Target: alkaline proteinase inhibitor/outer membrane lipoprotein Omp19 domain-containing protein (possibly a single domain of it).

Target sequence: MIHNGCTYRTIAWLLVTFMMFFGDLAMASSLKLADPSQLAGKWQATLIANGGSPESQASTVCTLVLHANQTLGEGAECLSAWLGEQTTGWFTEPDGLAITGPEGSKVLFFSQHRDGFYQSTLKSGLIITLQR

Starting nanobody, numbered sequentially rather than by an antibody scheme: QVQLVESGGGLVQAGGSLRLSCVVSGSISRLNNVGWYRQAPGKQRELVAAIIGGTIPIYVDSVKGRFTISKDNAKKTVYLQMNSLKPEDTADYFCNLLYARRDVADVWGQGTQVTVSS

Predicted structure:
């Protein structure tokens, strides 16, 4: 085992490699993309006028289901009607989530305002909230 | 490809009524997502009323109970009945289609002026 005179060189090589891996992990940990499984599930979607009260506007609330496979379930047609655009999917972005159409193009972005609360202001000035 | 022509504005005393019309022409079959905006001098254009999903009326609080949006799909016309008018309703009124994506129907008509005297 004195053939392990390369032991210091082997240890030094392992330490350098270990520091490179830690550096890479630190850079990777700076990415802020949420896992879709963390946002998947049921959300209450609410459509309101800017400065309006959601309690005074019946038929402006839908249950929206975000599937972990990044498709929309229940409420996709409701959301499509509100937007005037077909909606079929979603994906996570830093500080929010995006709704997509049939060809994967972004239709709407929701900004995260707090845990379990997302908001988008439409071009029209209408507001959609996602809450759970 | 879509054109919007507003009409029906004018001068009216406070407490009065006006009915605005907006004729939509071009490549559109139904008026599912449409709205009325207003722009007062020195202010940004703001939505005041909308029809969403073909049937759901939405109003900002300042006009709720006084204004009524309606449409006629056959005439491709959107209406705004304005009752109990106030001086603060004085503005240029515009209609438009309410699309989520900004690169669609970014065209405006000339508007119709509503002036409410005190």
């Amino acid at each position: 085992m004195i053939h392990n005179g390369c032991t210091y060189r082997t240890i030094a090589w392992l330490l350098v490699t270990f520091m490179m891996f830690f550096g890479d992990l630190a850079m990777a940990s700076s990415l802020k993309l949420a896992d879709p499984s963390q946002l998947a599930g049921k959300w209450q979607a609410t459509l309101i006028a800017n400065g309006g009260s959601p309690e005074s506007q019946a038929s402006t609330v839908c249950t929206l289901v975000l599937h972990a496979n990044q498709t929309l379930g229940e409420g996709a047609e409701c959301l499509s009607a509100w937007l005037g655009e077909q909606t079929t999917g979603w994906f996570t972005e830093p500080d929010g989530l995006a709704i997509t159409g049939p060809e994967g193009s972004k239709v709407l972005f929701f900004s995260q305002h707090r845990d379990g609360f997302y908001q988008s202001t439409l071009k029209s000035g209408l507001i959609i909230t996602l809450q759970r | 490809q879509v054109q919007l022509v507003e009409s029906g504005g004018g001068l009216v005393q406070a407490g009065g009524s006006l009915r605005l019309s907006c004729v939509v022409s071009g490549s559109i079959s139904r008026l599912n997502n449409v709205g009325w905006y207003r722009q007062a001098p020195g202010k940004q254009r703001e939505l005041v009323a909308a029809i969403i999903g073909g049937t759901i009326p939405i109003y900002v609080d300042s006009v709720k109970g006084r204004f009524t949006i309606s449409k006629d799909n056959a005439k491709k016309t959107v209406y705004l009945q304005m009752n109990s008018l106030k001086p603060e309703d004085t503005a240029d009124y515009f209609c438009n289609l309410l699309y989520a994506r900004r690169d669609v129907a970014d065209v405006w008509g000339q508007g119709t002026q509503v002036t409410v005297s005190s």

All structures and outcomes below were computed, and none rests on a binding measurement.

## Step 1

The predicted affinity of the I58V+R101L+R102K variant was far below that of its parent, the starting nanobody. In CDR2, Ile58 had lain against target Leu47, Ala49 and Leu126; the shorter valine kept Ala49 and met Ala58, but reached neither leucine. In CDR3, Leu101 lost the arginine's packing against target Glu85 and Val107, and Lys102 lacked the backbone hydrogen bond to target Lys123. The pose shifted, plausibly because both loops had loosened.

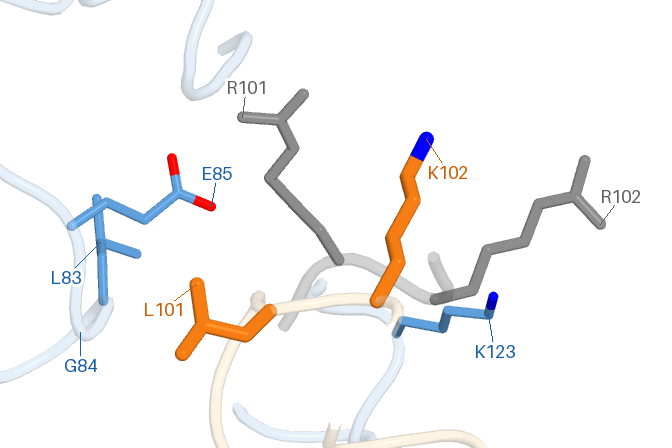
R101L+R102K near target Leu83, Glu85 and Lys123, with the old binder laid onto the new pose, old side chains in gray, new ones in orange and target residues in blue. Only one of the repeated predictions is pictured each time, with dashes for its possible hydrogen bonds; a bond that most other predictions lack is treated as absent in the text.

## Step 2

N33M+I52L+G53V, placed in the parent, shifted predicted binding very unfavorably. Asn33 in CDR1 had hydrogen-bonded to the backbone of target Ala81 and Trp82, whereas methionine only packed against target Leu47 and Trp82. In CDR2, position 52 left target Leu47, Trp82 and Leu126 for Ala49 and Ala58 as the pose moved. Val53 gained contacts with target Thr60 and Trp82, apparently too little to compensate.

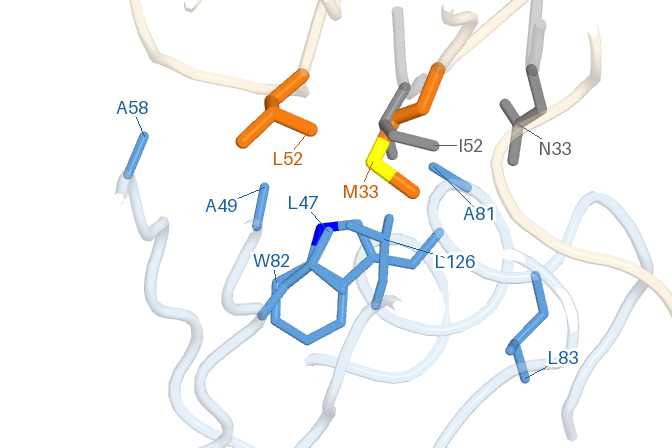
I52L+N33M with target Leu47, Ala81, Trp82 and Leu126.

## Step 3

The G53L+I58F+L98V variant was expected to bind much more weakly than the parent. No reliable pose emerged, so contacts could not explain the result. The substitutions added bulk at two CDR2 sites and shortened CDR3 Leu98, which had rested on target Ser124.

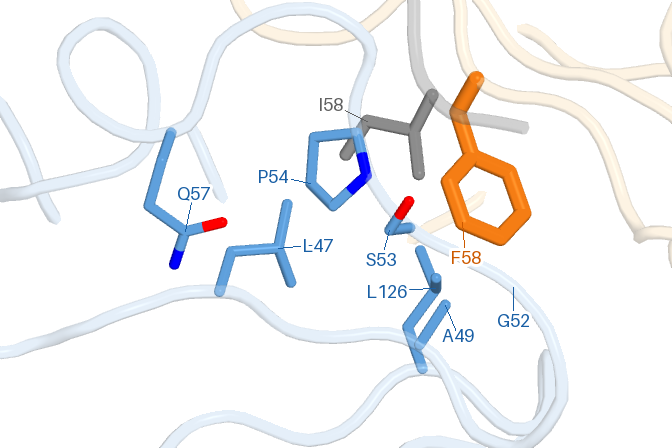
I58F with target Leu47, Ala49 and Leu126.

## Step 4

When R30S+I52V+P57K was introduced, predicted binding improved, and this variant became the parent. Position 30 in CDR1 made no stable contact either way, and Lys57 in CDR2 only grazed target Gln57. The smaller Val52 retained target Leu47 and Trp82 but not Leu126. In CDR3, Arg101 gained a salt bridge to target Glu85 and Val104 a backbone hydrogen bond to target Lys123, while Ala100 lost its backbone bond to target Leu83. The benefit may therefore have been indirect, and no single substitution could be credited.

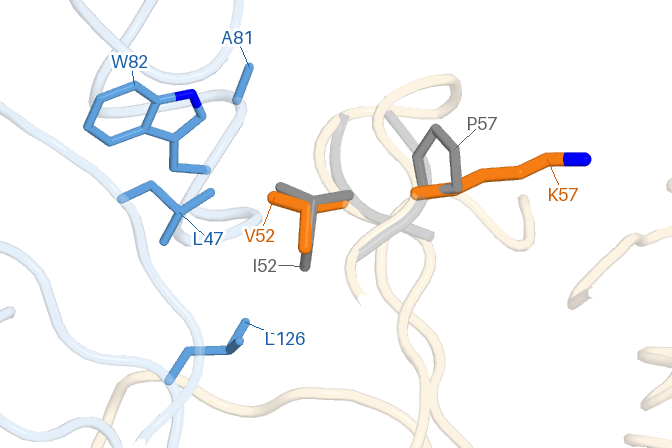
I52V+P57K with target Leu47, Trp82 and Leu126.

## Step 5

Modelled affinity after I56V+I58L+Y59N stood below that of the parent. Within CDR2, position 56 moved from target Ser59 to Thr60, and Leu58 kept target Leu47 and Ala49 but exchanged Leu126 for Ala58 and Ser59. Position 59 remained marginal. Framework Tyr37 gained a hydrogen bond to the backbone of target Ser124, and these mixed changes did not clearly account for the decline.

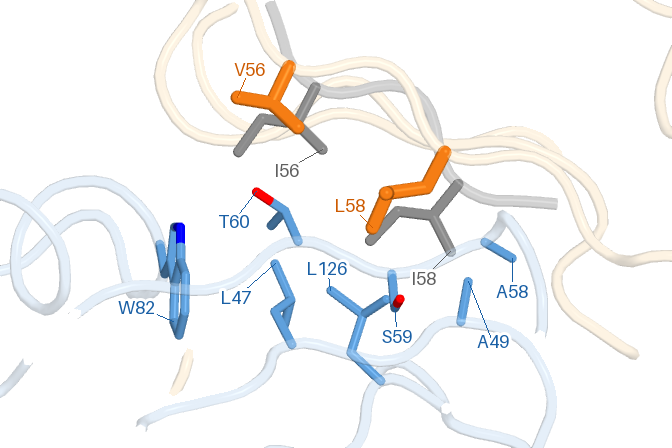
I58L+I56V with target Leu47, Ala49, Ser59, Thr60 and Leu126.

## Step 6

The I56H+Y99V+R101V variant seemingly had about the same predicted affinity as the parent, which was retained. His56 added a hydrogen bond to target Ser59, and CDR3 Val99 lost the tyrosine's faint contacts. In a shifted pose, Val101 gave up the salt bridge to target Glu85 and settled among target Leu47, Trp82, Leu122 and Leu126, with backbone bonds to Trp82 and Ser124. Binder Val52 lost target Trp82, and binder Leu98 lost target Ser124, so gains and losses may have cancelled.

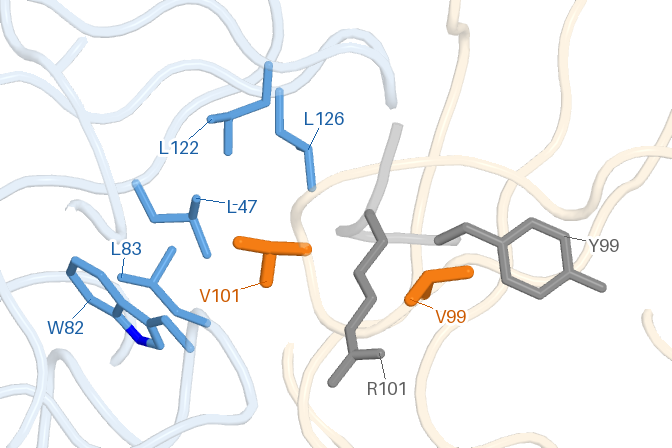
R101V+Y99V with target Leu47, Trp82, Leu122 and Leu126, the old binder laid onto the new pose.

## Step 7

Placed in the parent, I58M+Y99Q+A100G moved computed binding in an unfavorable direction. Met58 preserved the isoleucine's contacts and added target Ile48, while Gln99 was as peripheral as the tyrosine. Gly100 lost the alanine's packing against target Leu83. Removing that methyl group, which would also make CDR3 more flexible, was one possible cause.

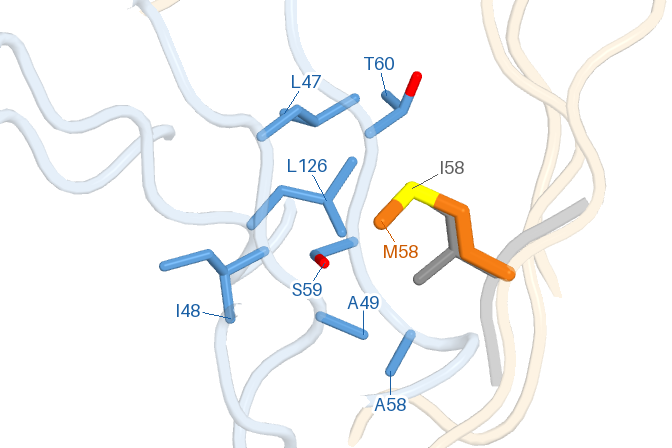
I58M with target Leu47, Ile48, Ala49 and Leu126.

## Step 8

One would expect the A50L+L98H+R101H variant to bind more weakly than the parent. Leu50 in CDR2 reached target Ser124 and Leu126, and His98 stayed on Ser124. His101 still touched target Glu85 and made a backbone bond to it, but this shorter, mostly neutral residue lost the salt bridge and a hydrogen bond to target Ser105. Framework Leu47 also left target Leu126, and binder Ile58 left target Leu47, suggesting a disturbed hydrophobic contact.

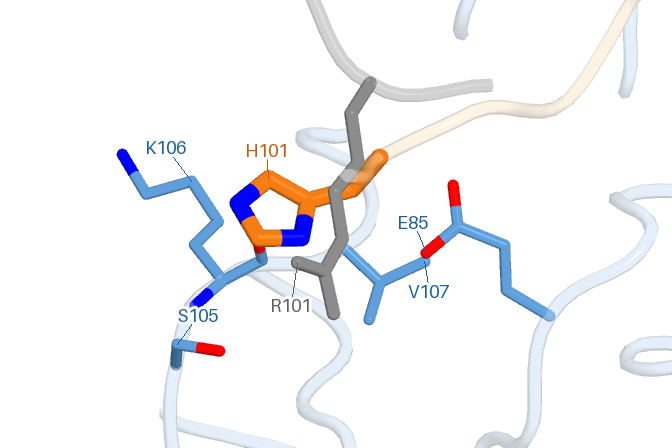
R101H with target Glu85, Ser105 and Val107.

## Step 9

With G53R+I56L+Y59G introduced, predicted binding declined sharply. The nanobody adopted a different pose, in which Leu56 lay on target Met27 and Leu31 instead of Ser59, Arg53 brushed target Leu31, and Gly59 had no lasting contact. An arginine may have been too large for the space that Gly53 occupied beside target Ala81, although it was not tested alone.

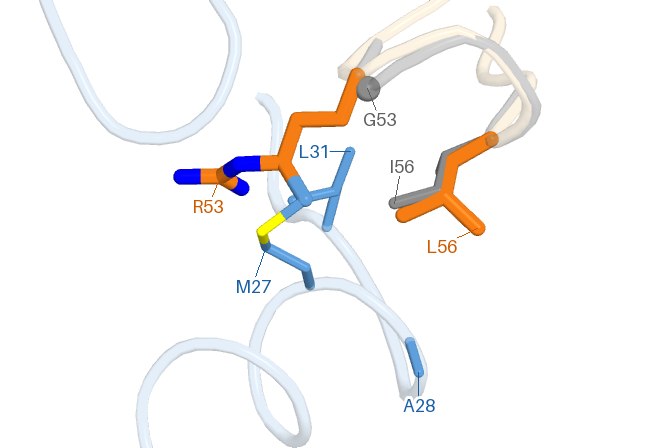
I56L+G53R with target Met27, Ala28 and Leu31, the old binder laid onto the new pose.

## Step 10

Computed affinity after V52Y+I58L+A100R fell far below the parent's. The complex could not be modelled with confidence, leaving the cause uncertain. Val52 had fitted against target Leu47 and Trp82, and Ala100 against target Leu83; much larger, more polar residues may have crowded these nonpolar sites.

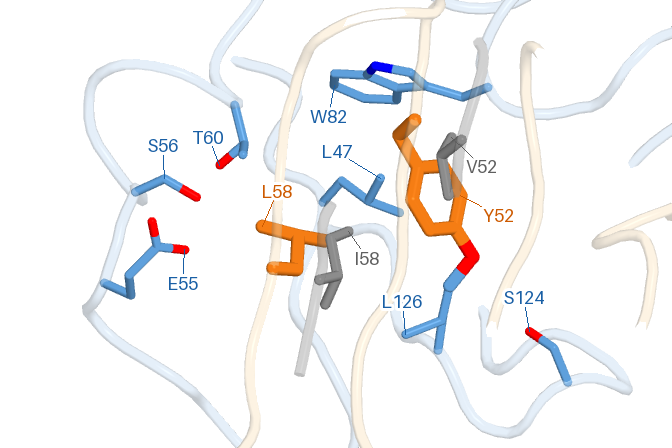
V52Y+I58L with target Leu47, Trp82 and Leu126.

## Step 11

The A50K+I56L+R102W variant's predicted affinity was much lower than the parent's. There was again no dependable pose from which to read contacts. Lysine brought a long, charged chain to where Ala50 had skimmed target Leu126, a plausible mismatch, but the changes at position 56 and at CDR3 position 102 could also have contributed.

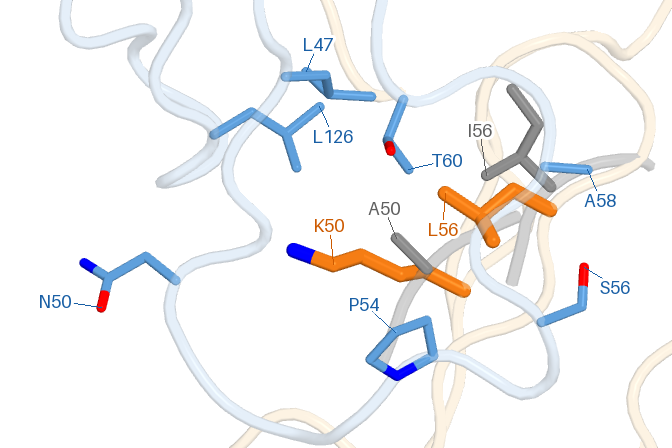
I56L+A50K with target Leu47, Thr60 and Leu126.

## Step 12

N33W+A50T+V52I had a strongly unfavorable effect on the parent's predicted binding. Its pose was too uncertain to interpret. Isoleucine had been accommodated at position 52 in the starting design, so suspicion fell more on the branched Thr50 and on Trp33, which replaced the small amide bonded to the backbone of target Ala81 and Trp82.

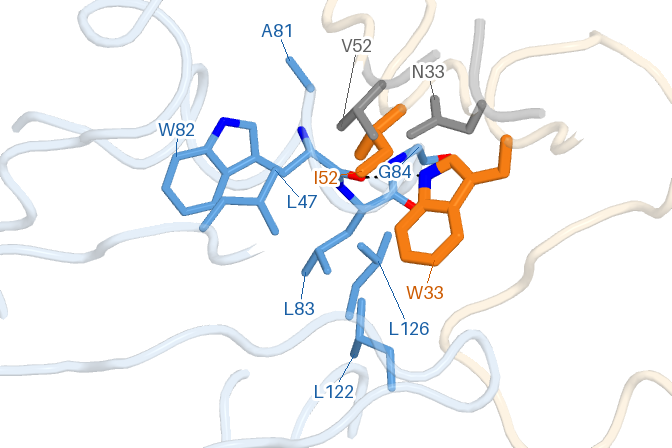
N33W+V52I with target Leu47, Ala81, Trp82 and Leu83.

## Step 13

The G53A variant was expected to bind more tightly than the parent, and replaced it. Glycine had scarcely reached target Ala81, whereas the added methyl group packed against this helical residue. Binder Tyr37 also gained a hydrogen bond to the backbone of target Ser124, and binder Tyr99 gained packing and a backbone bond with target Lys123. Here the effect belonged to one substitution. Alanine probably filled a small gap, consistent with the poor predictions for variants carrying valine, leucine or arginine there.

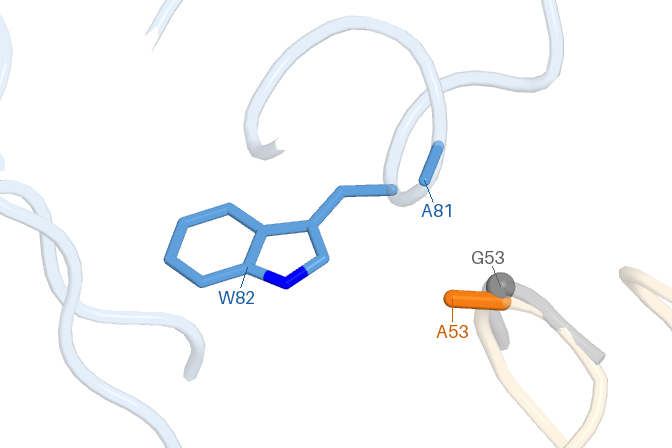
G53A with target Ala81 and Trp82.

## Step 14

On introduction of I58L+Y99I+R102E, modelled binding improved, and the variant was carried forward. Leu58 retained only target Leu47, while binder Val52 took up target Leu126. Ile99 and Glu102 both stayed against target Lys123, although their predecessors' hydrogen bonds to the target backbone were lost; binder Arg101 gained a backbone bond to that lysine. Replacing a positive charge with a negative one beside it may have helped, but Glu102 formed no salt bridge, and the contacts alone did not explain the gain.

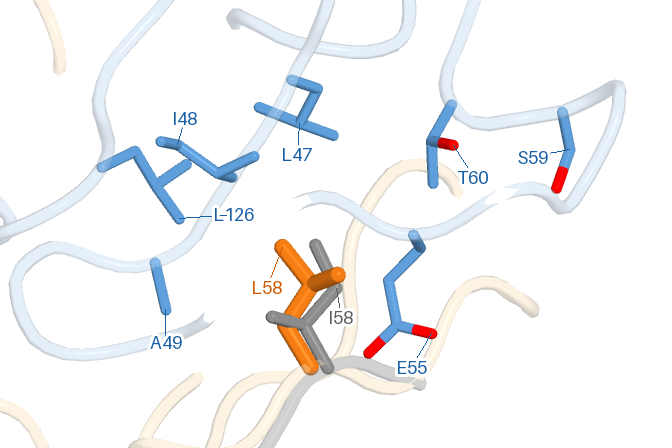
I58L with target Leu47, Ala49 and Leu126.

## Step 15

Predicted affinity after I56L+L98F+R101I was below the parent's. Leu56 added target Thr60, and Phe98 added target Leu126. Ile101 left target Glu85 and Val107 for Trp82, Leu83, Leu122 and Leu126, much as valine had in step 6. Meanwhile, binder Val52, Ala53 and Ile99 lost their respective contacts with target Leu126, Ala81 and Lys123. The new hydrophobic packing seemed to come at the expense of existing contacts.

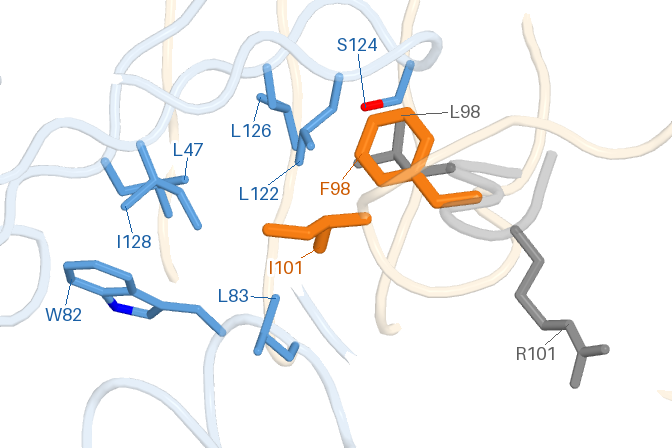
R101I+L98F with target Trp82, Leu83, Leu122, Ser124 and Leu126, the old binder laid onto the new pose.

## Step 16

The L58I+R101K+V104I variant appeared, in the prediction, to have lower affinity than the parent. Ile58 regained target Ala49 and Leu126, but binder Val52 lost Leu126, and binder Tyr37 lost its bond to target Ser124. Lys101 kept target Glu85 but not Val107, suggesting that charge alone did not replace arginine's longer reach. CDR3 Ile104 preserved the backbone bond to target Lys123.

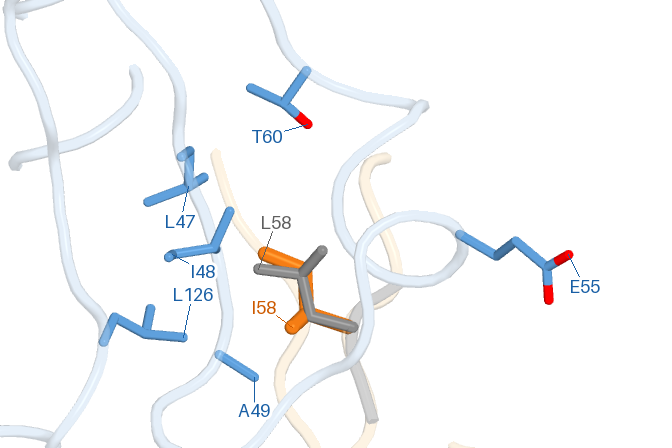
L58I with target Leu47, Ala49 and Leu126.

## Step 17

I28V+I99E+A105P left predicted binding about where it was, and the parent was kept. Position 28 in CDR1 had no consistent target contact before or after, and CDR3 Pro105 lost only a glancing one with target Lys123. Glu99 still packed on that lysine but lay near the like-charged target Glu85, so attraction and repulsion may have offset each other.

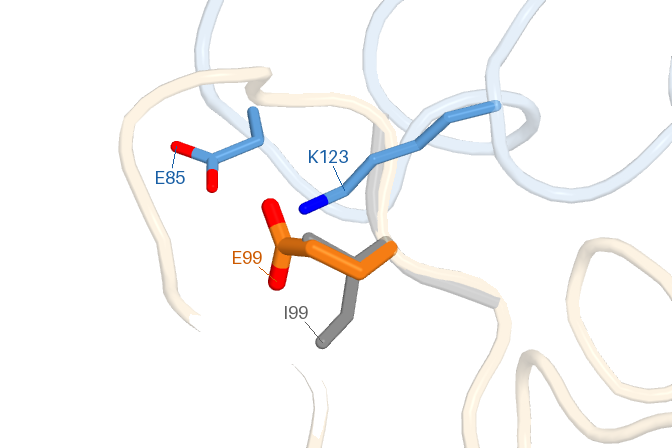
I99E with target Glu85 and Lys123.

## Step 18

Weaker binding than the parent's was expected of the A53G+I99R+E102R variant. Gly53 gave up the packing on target Ala81, reversing the substitution isolated in step 13. Arg99 and Arg102 no longer packed on target Lys123, although Arg102 hydrogen-bonded to the backbone of target Thr121, and binder Arg101 lost its backbone bond to the lysine. Added positive charge near that residue may have compounded the loss of the methyl group.

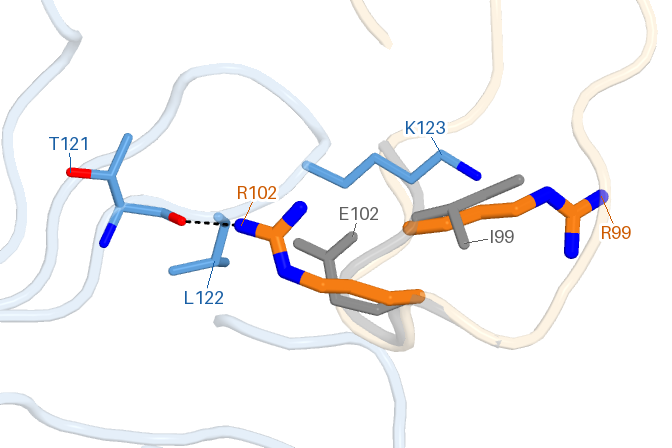
I99R+E102R with target Thr121, Leu122 and Lys123.

## Final design

The best design was that of step 14, carrying R30S+I52V+G53A+P57K+I58L+Y99I+R102E. It was predicted to bind far better than the starting nanobody, with a confidently modelled interface.

Final sequence: QVQLVESGGGLVQAGGSLRLSCVVSGSISSLNNVGWYRQAPGKQRELVAAIVAGTIKLYVDSVKGRFTISKDNAKKTVYLQMNSLKPEDTADYFCNLLIAREDVADVWGQGTQVTVSS

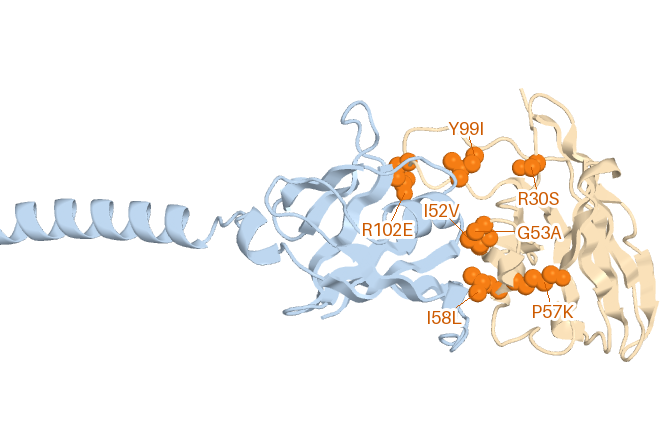
The final complex, with the target in pale blue, the binder in pale orange and side chains that differ from the start as orange spheres.

## What the predictions favored

Against the hydrophobic surface formed by target Leu47, Trp82 and Leu126, the predictions favored compact aliphatic side chains: binder Val52 touched all three, and Leu58 lay on target Leu47. Along the target's Ala81–Leu83 helix, they favored small residues, with binder Asn33 bonding to the backbone, Ala53 on target Ala81 and Ala100 on target Leu83. Only the alanine at position 53 was isolated; the other preferences were inferred from combined substitutions.

Target Lys123 was the focus of CDR3, receiving packing from Ile99 and Glu102, backbone bonds from Arg101 and Val104, and a salt bridge from Asp106. Neutral or acidic side chains seemed preferable at positions 99 and 102. Arg101 spanned target Glu85 and Val107, and no variant replacing it surpassed its parent, although one with valine drew level. Binder Tyr37 and Leu98 held target Ser124, and Ile56 rested on target Ser59. The framework also contributed through Val60 and Asp61 on the target's Gly51–Ser53 loop, and through a salt bridge from Lys64 to target Glu55.

The predictions argued against bulky residues at binder positions 33, 50, 52, 53 and 100, against glycine at 53 and possibly 100, and against extra positive charge beside target Lys123. Added hydrophobic contacts were not favored when they displaced those already in place.